The target, a lipocalin/cytosolic fatty-acid binding domain-containing protein from Aphidius gifuensis, has the sequence: MVPIIGKYFYDKSEGFEKYLSKIGVSIDGEAIKHIGQSKPELEVALLDDKYTITVTNGNKTIVNSFKLGEKFTETLPIGAVLETIVSTDNEKFTFVSTLPDGNSVIREYLFTLEGITVSLSEKKFGVKATRWYKRKN

The starting design, a 66-residue minibinder, has the sequence: MDEEYYKRVYKKLEKKLKENPDDPKLKELLEKVLVAVTFLKDFIDFAYFVFEEFIKIFKKNGFLED

A model of the two together, with the target as the first chain:
């Protein structure tokens, strides 16, 4: 059984430069070095049927709680919010976030013994990215 | 960089869209911001840095004052 509850730390990512370019944000190579600078950490907790995901990045924290299958208002950086629904299939948690005009962002968290593989996709602008976390023991 | 600054700017842009809900350029730019910060949720400081680049674009398009 792959444990879901626990703490994780950022390992690496792929596709962010191409992603940002496709949405019209040009970030030079110096700026990309910042992506791992604060070494974000992720904590997954479960109390009864409510999951809480806490992201810590430097001295900043974002906390979101949800029940599977129930729409919730997800808090994002810069004070933005989205309506998100989370579903599971074994060790895969799928976050579907609704955007204007029928667009959506899909984040698939695949939990493994080594950590988490997060696959991110968005169809309107046609971008994909992948992010890896290692399990903090 | 002040976290409250970015929140204030984002809220100002949301207000501008409510005031001009049919502005296609403002709507598209805000959607791109939402996609970016959703993808970058776990990289809070980097999301702020990316949003700063969007702020330059909003200013260039007249949606924010210099």
């Amino acid at each position: 059984m792959v444990p879901i509850i626990g703490k994780y730390f950022y390992d690496k990512s792929e596709g962010f430069e191409k992603y940002l370019s496709k949405i019209g944000v040009s970030i030079d190579g110096e700026a990309i070095k910042h992506i791992g600078q604060s070494k974000p950490e992720l904590e997954v907790a479960l109390l009864d049927d409510k999951y809480t995901i806490t992201v810590t990045n430097g001295n900043k924290t974002i906390v979101n709680s949800f029940k599977l299958g129930e729409k919730f208002t997800e808090t994002l950086p810069i004070g933005a919010v989205l309506e998100t629904i989370v579903s599971t299939d074994n060790e895969k948690f799928t976050f579907v976030s609704t955007l204007p005009d029928g667009n959506s962002v899909i984040r698939e968290y695949l939990f493994t013994l080594e950590g988490i593989t997060v696959s991110l996709s968005e169809k309107k602008f046609g971008v994909k990215a992948t992010r890896w976390y290692k399990r903090k023991n | 960089m002040d976290e409250e600054y970015y929140k204030r700017v984002y809220k100002k842009l949301e207000k501008k869209l409510k005031e001009n809900p049919d502005d296609p350029k403002l709507k598209e730019l805000l959607e791109k911001v939402l996609v970016a910060v959703t993808f970058l949720k776990d990289f809070i400081d980097f999301a702020y840095f990316v949003f700063e680049e969007f702020i330059k674009i909003f200013k260039k398009n007249g949606f924010l004052e210099d």

The site combines nonpolar side chains from the target's helices (F16, L20, I35) and strands (V55, V105, L120) with polar groups such as R107, Y109, R131 and Y133. The binder meets it mainly through its second and third helices and the loop that joins them, residues 41 to 43. All structures and binding outcomes described here are computed predictions, not laboratory measurements.

The first candidate, F43Y with E53D, ranks about level with the starting design. In the binder's loop, F43 lies against target Y10, F16, I35, P40 and R131. Tyrosine gives up F16 and R131 but reaches S38 and hydrogen-bonds to the I35 backbone, while D53 in the third helix bonds to the backbone of target S26. Gains and losses may offset each other, and the starting design remains the current lead.

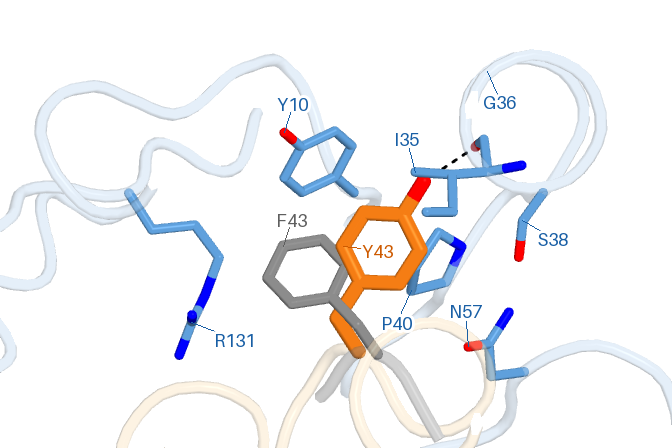
F43Y near target Y10, I35, S38 and P40, with the old side chain in gray, the new one in orange and target residues in blue. Here and below, any dashes link polar atoms that lie close in one sampled model; the text counts only contacts that most of the models share.

Pairing V35I with D45P leaves predicted affinity essentially unchanged. In the second helix, isoleucine keeps valine's contacts with target Y19, E122 and F125 and adds L99. Proline, early in the third helix, still touches target N57 but forfeits the backbone hydrogen bond to it and the salt bridge to K60. Neither substitution is kept.

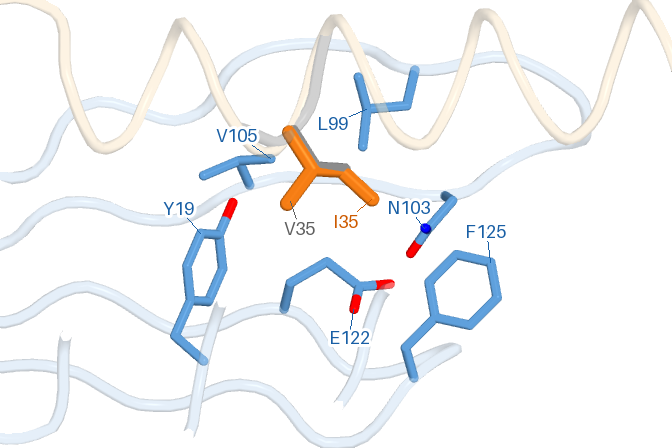
V35I beside target Y19, L99, E122 and F125.

The candidate carrying L34F and A47L also ranks alongside the current lead and is set aside. Phenylalanine in the second helix retains target L82 and L99 but loses P100, and leucine in the third meets target P77, just as alanine does. Neither larger side chain finds a new partner.

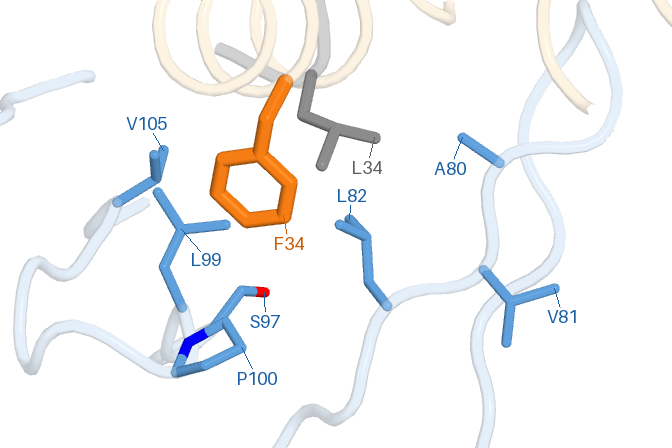
L34F near target L82, L99 and P100.

With E31K and F49Y, predicted affinity holds steady and the current lead stands. Reversing the charge at binder position 31 trades a salt bridge with target K124 for one with D101. Either charge thus has an attractive and a repulsive neighbor, which may explain the indifference. Binder Y49 keeps target I27 and adds A31.

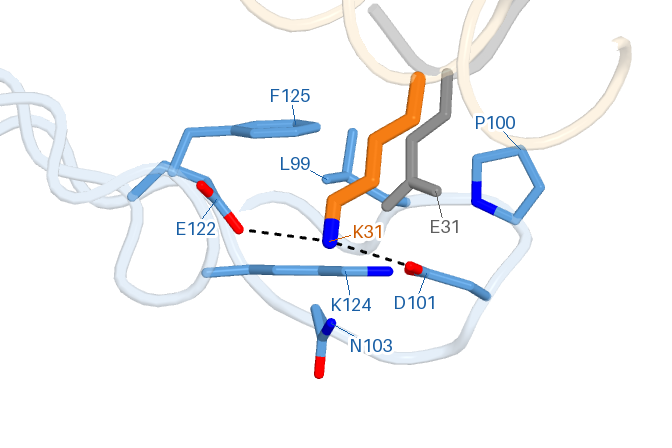
E31K with target D101, K124 and F125.

Together, K41R and F51H are predicted to diminish binding. Arginine in the loop preserves lysine's salt bridge with target E74, along with its proximity to the like-charged R107. Histidine in the third helix still meets target I78, though it is a more polar partner for that hydrocarbon side chain. Such similar contacts do not clearly explain the decline, and both substitutions are dropped.

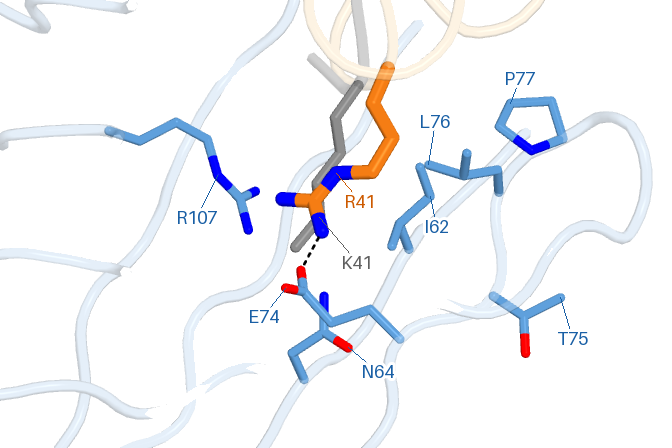
K41R among target I62, E74, L76 and R107.

The next candidate combines L34D with F49L and ranks better. Binder L34 rests against target L82, L99 and P100, whereas aspartate retains only P100. At binder position 49, phenylalanine's contact with target I27 gives way to a glancing approach to I27 and A31. Both positions lose packing, so their contacts do not account for the gain, although binder D42 acquires a backbone hydrogen bond to target N57. The pair is carried forward as the current lead.

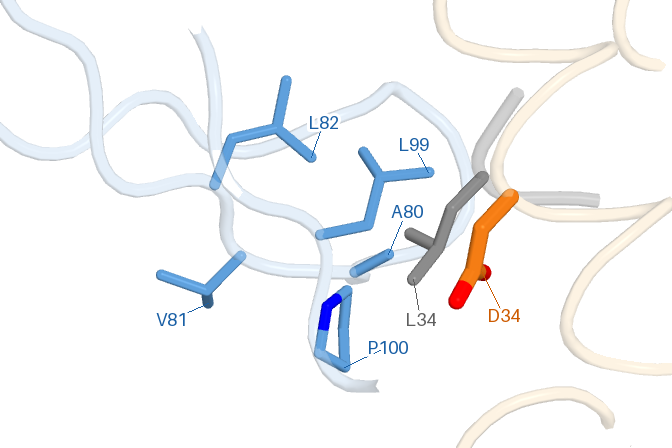
L34D near target L82, L99 and P100.

When L40K and F46V are added to this design, predicted affinity decreases sharply. In the current lead, L40 ends the second helix against target F16, and F46 in the third lies among target L20, I27 and I35. The candidate cannot be placed reliably on the target, so its contacts are unknown. A charge and a smaller side chain plausibly suit these nonpolar surroundings poorly, and neither is retained.

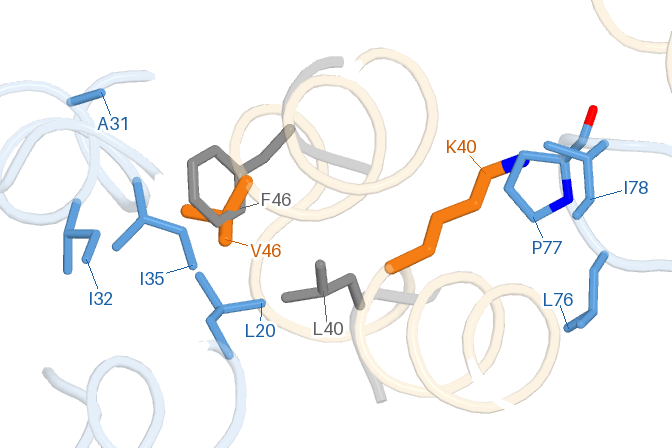
F46V and L40K laid onto the earlier design's pose, with target L20, I32, I35 and L76.

Predicted affinity is also far lower for K41P with F43N. Proline removes the loop's salt bridge to target E74, and asparagine only grazes target I35, S38 and N57, in place of phenylalanine's packing with Y10, I35, P40 and R131. The binder shifts on the target, perhaps because the loop is both constrained and stripped of its ring. The current lead is unchanged.

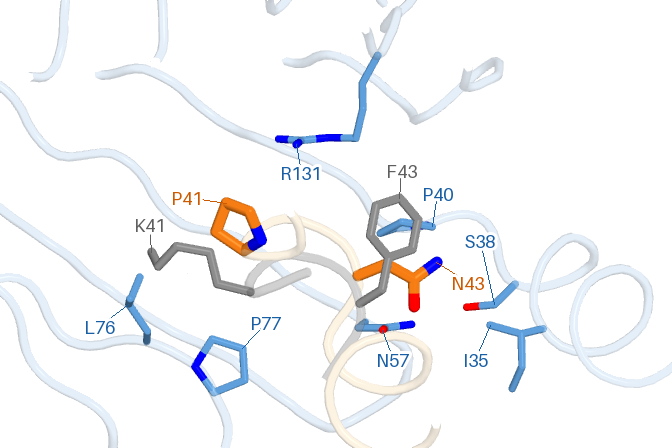
F43N and K41P with target I35, P40, L76 and R131.

The combination of K41W and L49K is predicted to boost binding. Binder K41 pairs with target E74 but sits near the positive R107. Tryptophan instead lies against target R107, Y109, V118, L120 and R131 and hydrogen-bonds to Y109. A large neutral ring with a hydrogen-bond donor probably suits this mixed surface while relieving charge repulsion. Binder K49 only brushes target H34. Both substitutions enter the current lead.

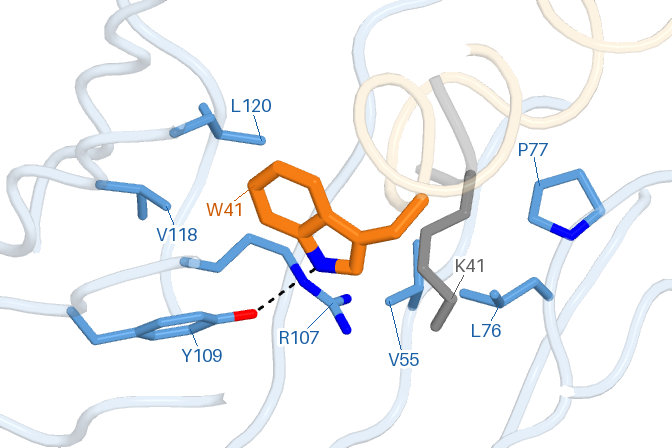
K41W among target R107, Y109, V118 and L120.

Against this new baseline, K32R with K49L makes no appreciable difference to the ranking. Arginine in the second helix keeps target I23 and F125 and adds hydrogen bonds to the K22 and I23 backbone, while leucine scarcely reaches target I27. Neither is adopted. Since position 49 reverts without evident cost, W41 is the likelier source of the preceding gain, though K32R clouds the comparison.

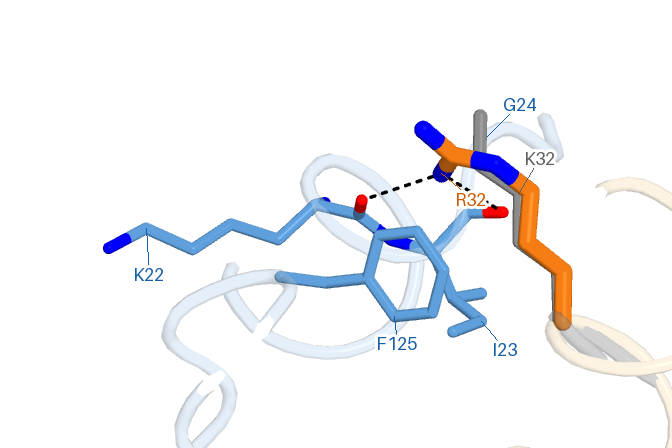
K32R beside target K22, I23 and F125.

A candidate bearing the binder substitutions Y10L and F43I ranks worse and is discarded. Leucine in the first helix keeps target I78 and A80 but loses G79. Isoleucine in the loop meets the same target residues as phenylalanine, namely Y10, I35, P40 and R131, yet neighboring binder W41 loses target R131. Aliphatic side chains may fill these sites less well than rings, but the two effects cannot be separated.

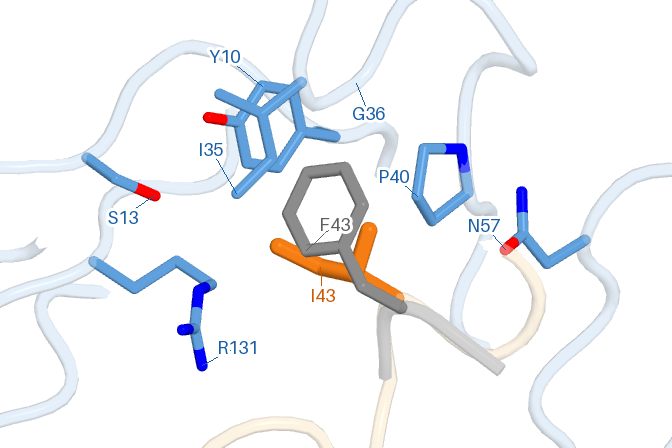
F43I among target Y10, I35, P40 and R131.

For V37N with I44S, predicted affinity is lower than that of the current lead, which stays in place. Binder I44 opens the third helix against target V55, N57, K60, I62 and P77; serine keeps just K60 and the backbone hydrogen bond to N57. Asparagine in the second helix brings a polar amide to target I78 and A80. Reduced hydrophobic packing is a reasonable explanation.

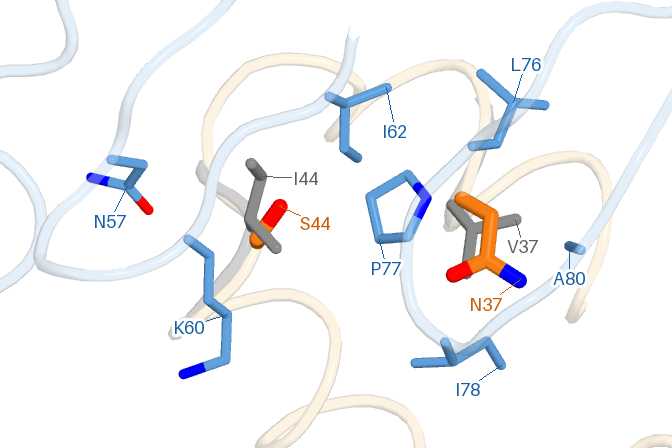
I44S and V37N with target N57, K60, I62 and I78.

K32R returns alongside D42E, and predicted affinity decreases. Arginine repeats its earlier contacts. Glutamate preserves aspartate's salt bridge to target R131 and hydrogen bond to Y133, leaves P40, and gains V55 and a hydrogen bond to Y109, while binder W41 loses its packing against Y109. Because K32R is tolerated in its earlier pairing, the longer acid is the likelier cause, possibly by crowding the tryptophan. The pair is not kept.

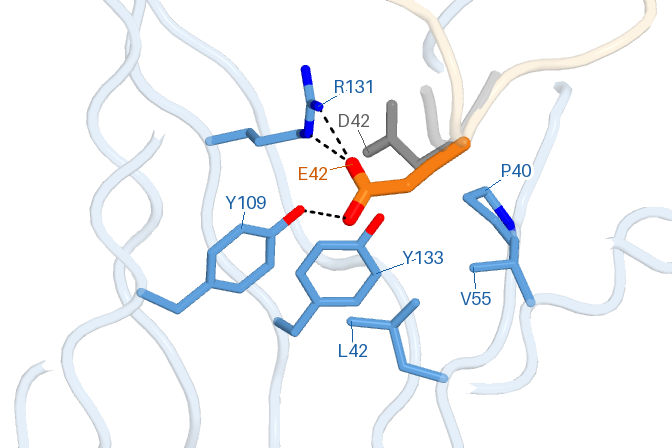
D42E near target Y109, R131 and Y133.

Introducing F39I and F43D yields a candidate that ranks worse and goes no further. Binder F39, late in the second helix, spans target Y19, V105, L120 to E122 and V127 to A129. Of these, isoleucine keeps only L120 and V127, though it adds F16. Aspartate replaces the packing of binder F43 with a hydrogen bond to the backbone of target G36, which appears not to compensate for the lost rings.

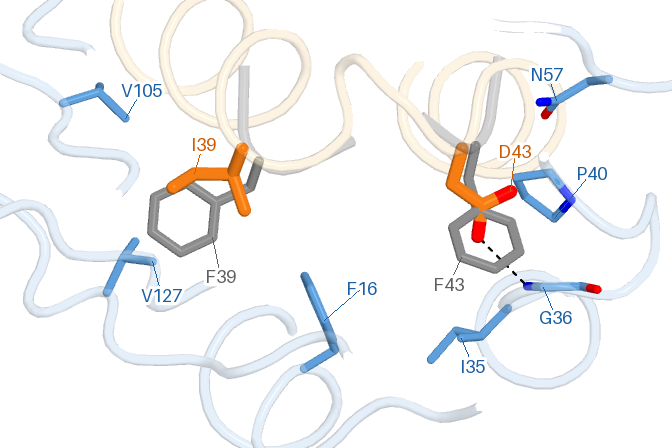
F39I and F43D with target F16, G36, P40 and V127.

E31W and I44Q are jointly predicted to diminish binding greatly. Tryptophan hydrogen-bonds to target D101 but surrenders glutamate's salt bridge to K124 and hydrogen bond to N103. Glutamine retains target K60, I62 and P77 while losing V55 and N57, and the backbone hydrogen bonds from binder positions 44 and 45 to target N57 disappear. This again suggests a nonpolar preference at position 44, although W31 may share responsibility. The current lead stands.

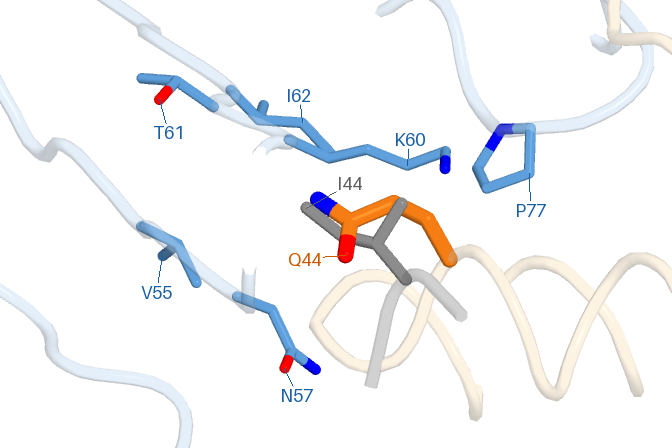
I44Q among target V55, N57, K60 and I62.

With F39L and L40V, the candidate ranks far worse. Leucine keeps target Y19, L120, V127 and A129 and gains F16, but loses V105, S121, E122 and K128. Valine still meets target F16. Nearby, binder W41 loses target R107 and its hydrogen bond to Y109, so even conservative substitutions here may unsettle the adjacent loop. Neither is adopted.

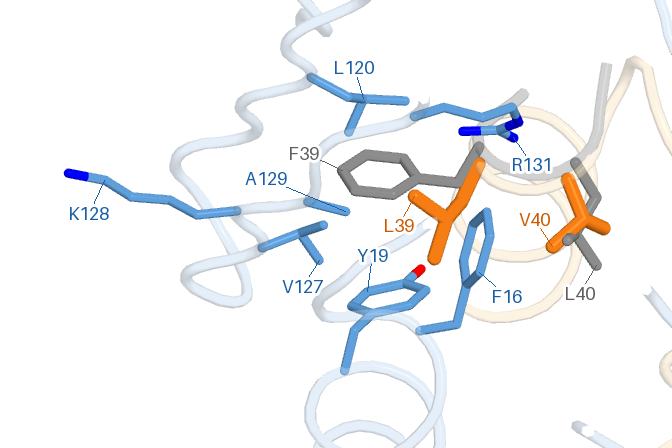
F39L and L40V with target F16, Y19, L120 and V127.

The best design overall is the ninth candidate, which differs from the start by L34D, K41W and F49K. It ranks better than the starting design, and its interface is predicted with confidence.

Its sequence is: MDEEYYKRVYKKLEKKLKENPDDPKLKELLEKVDVAVTFLWDFIDFAYKVFEEFIKIFKKNGFLED

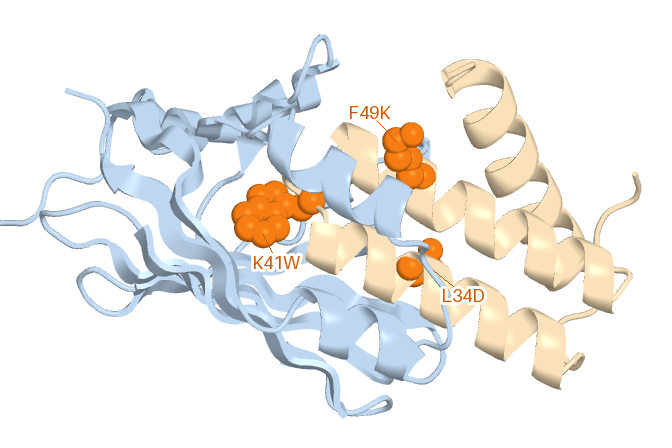
The whole final complex, with the target in pale blue, the binder in pale orange and the side chains that differ from the start as orange spheres.

Against this target, the predictions favor an interface carried by binder residues 39 to 46, although paired substitutions make each positional preference an inference. They favor phenylalanine at 39, against target Y19 and the strands around L120 and V127, and tryptophan at 41, beside target R107 and Y109. Position 42 appears best served by the short acid aspartate, facing target R131 and Y133, and position 43 by phenylalanine or tyrosine, against target I35 and P40. Hydrophobic binder residues L40, I44 and F46 complete this core.

Farther out, binder position 34 accepts leucine, phenylalanine or aspartate, and position 49 accepts aromatic, aliphatic or charged side chains, while extra hydrogen bonds from 32 or 53 bring no evident benefit. The predictions favor avoiding nonaromatic residues at 39 and 43, smaller or charged ones at 40, proline at 41, a longer acid at 42, polar residues at 44 and a smaller side chain at 46.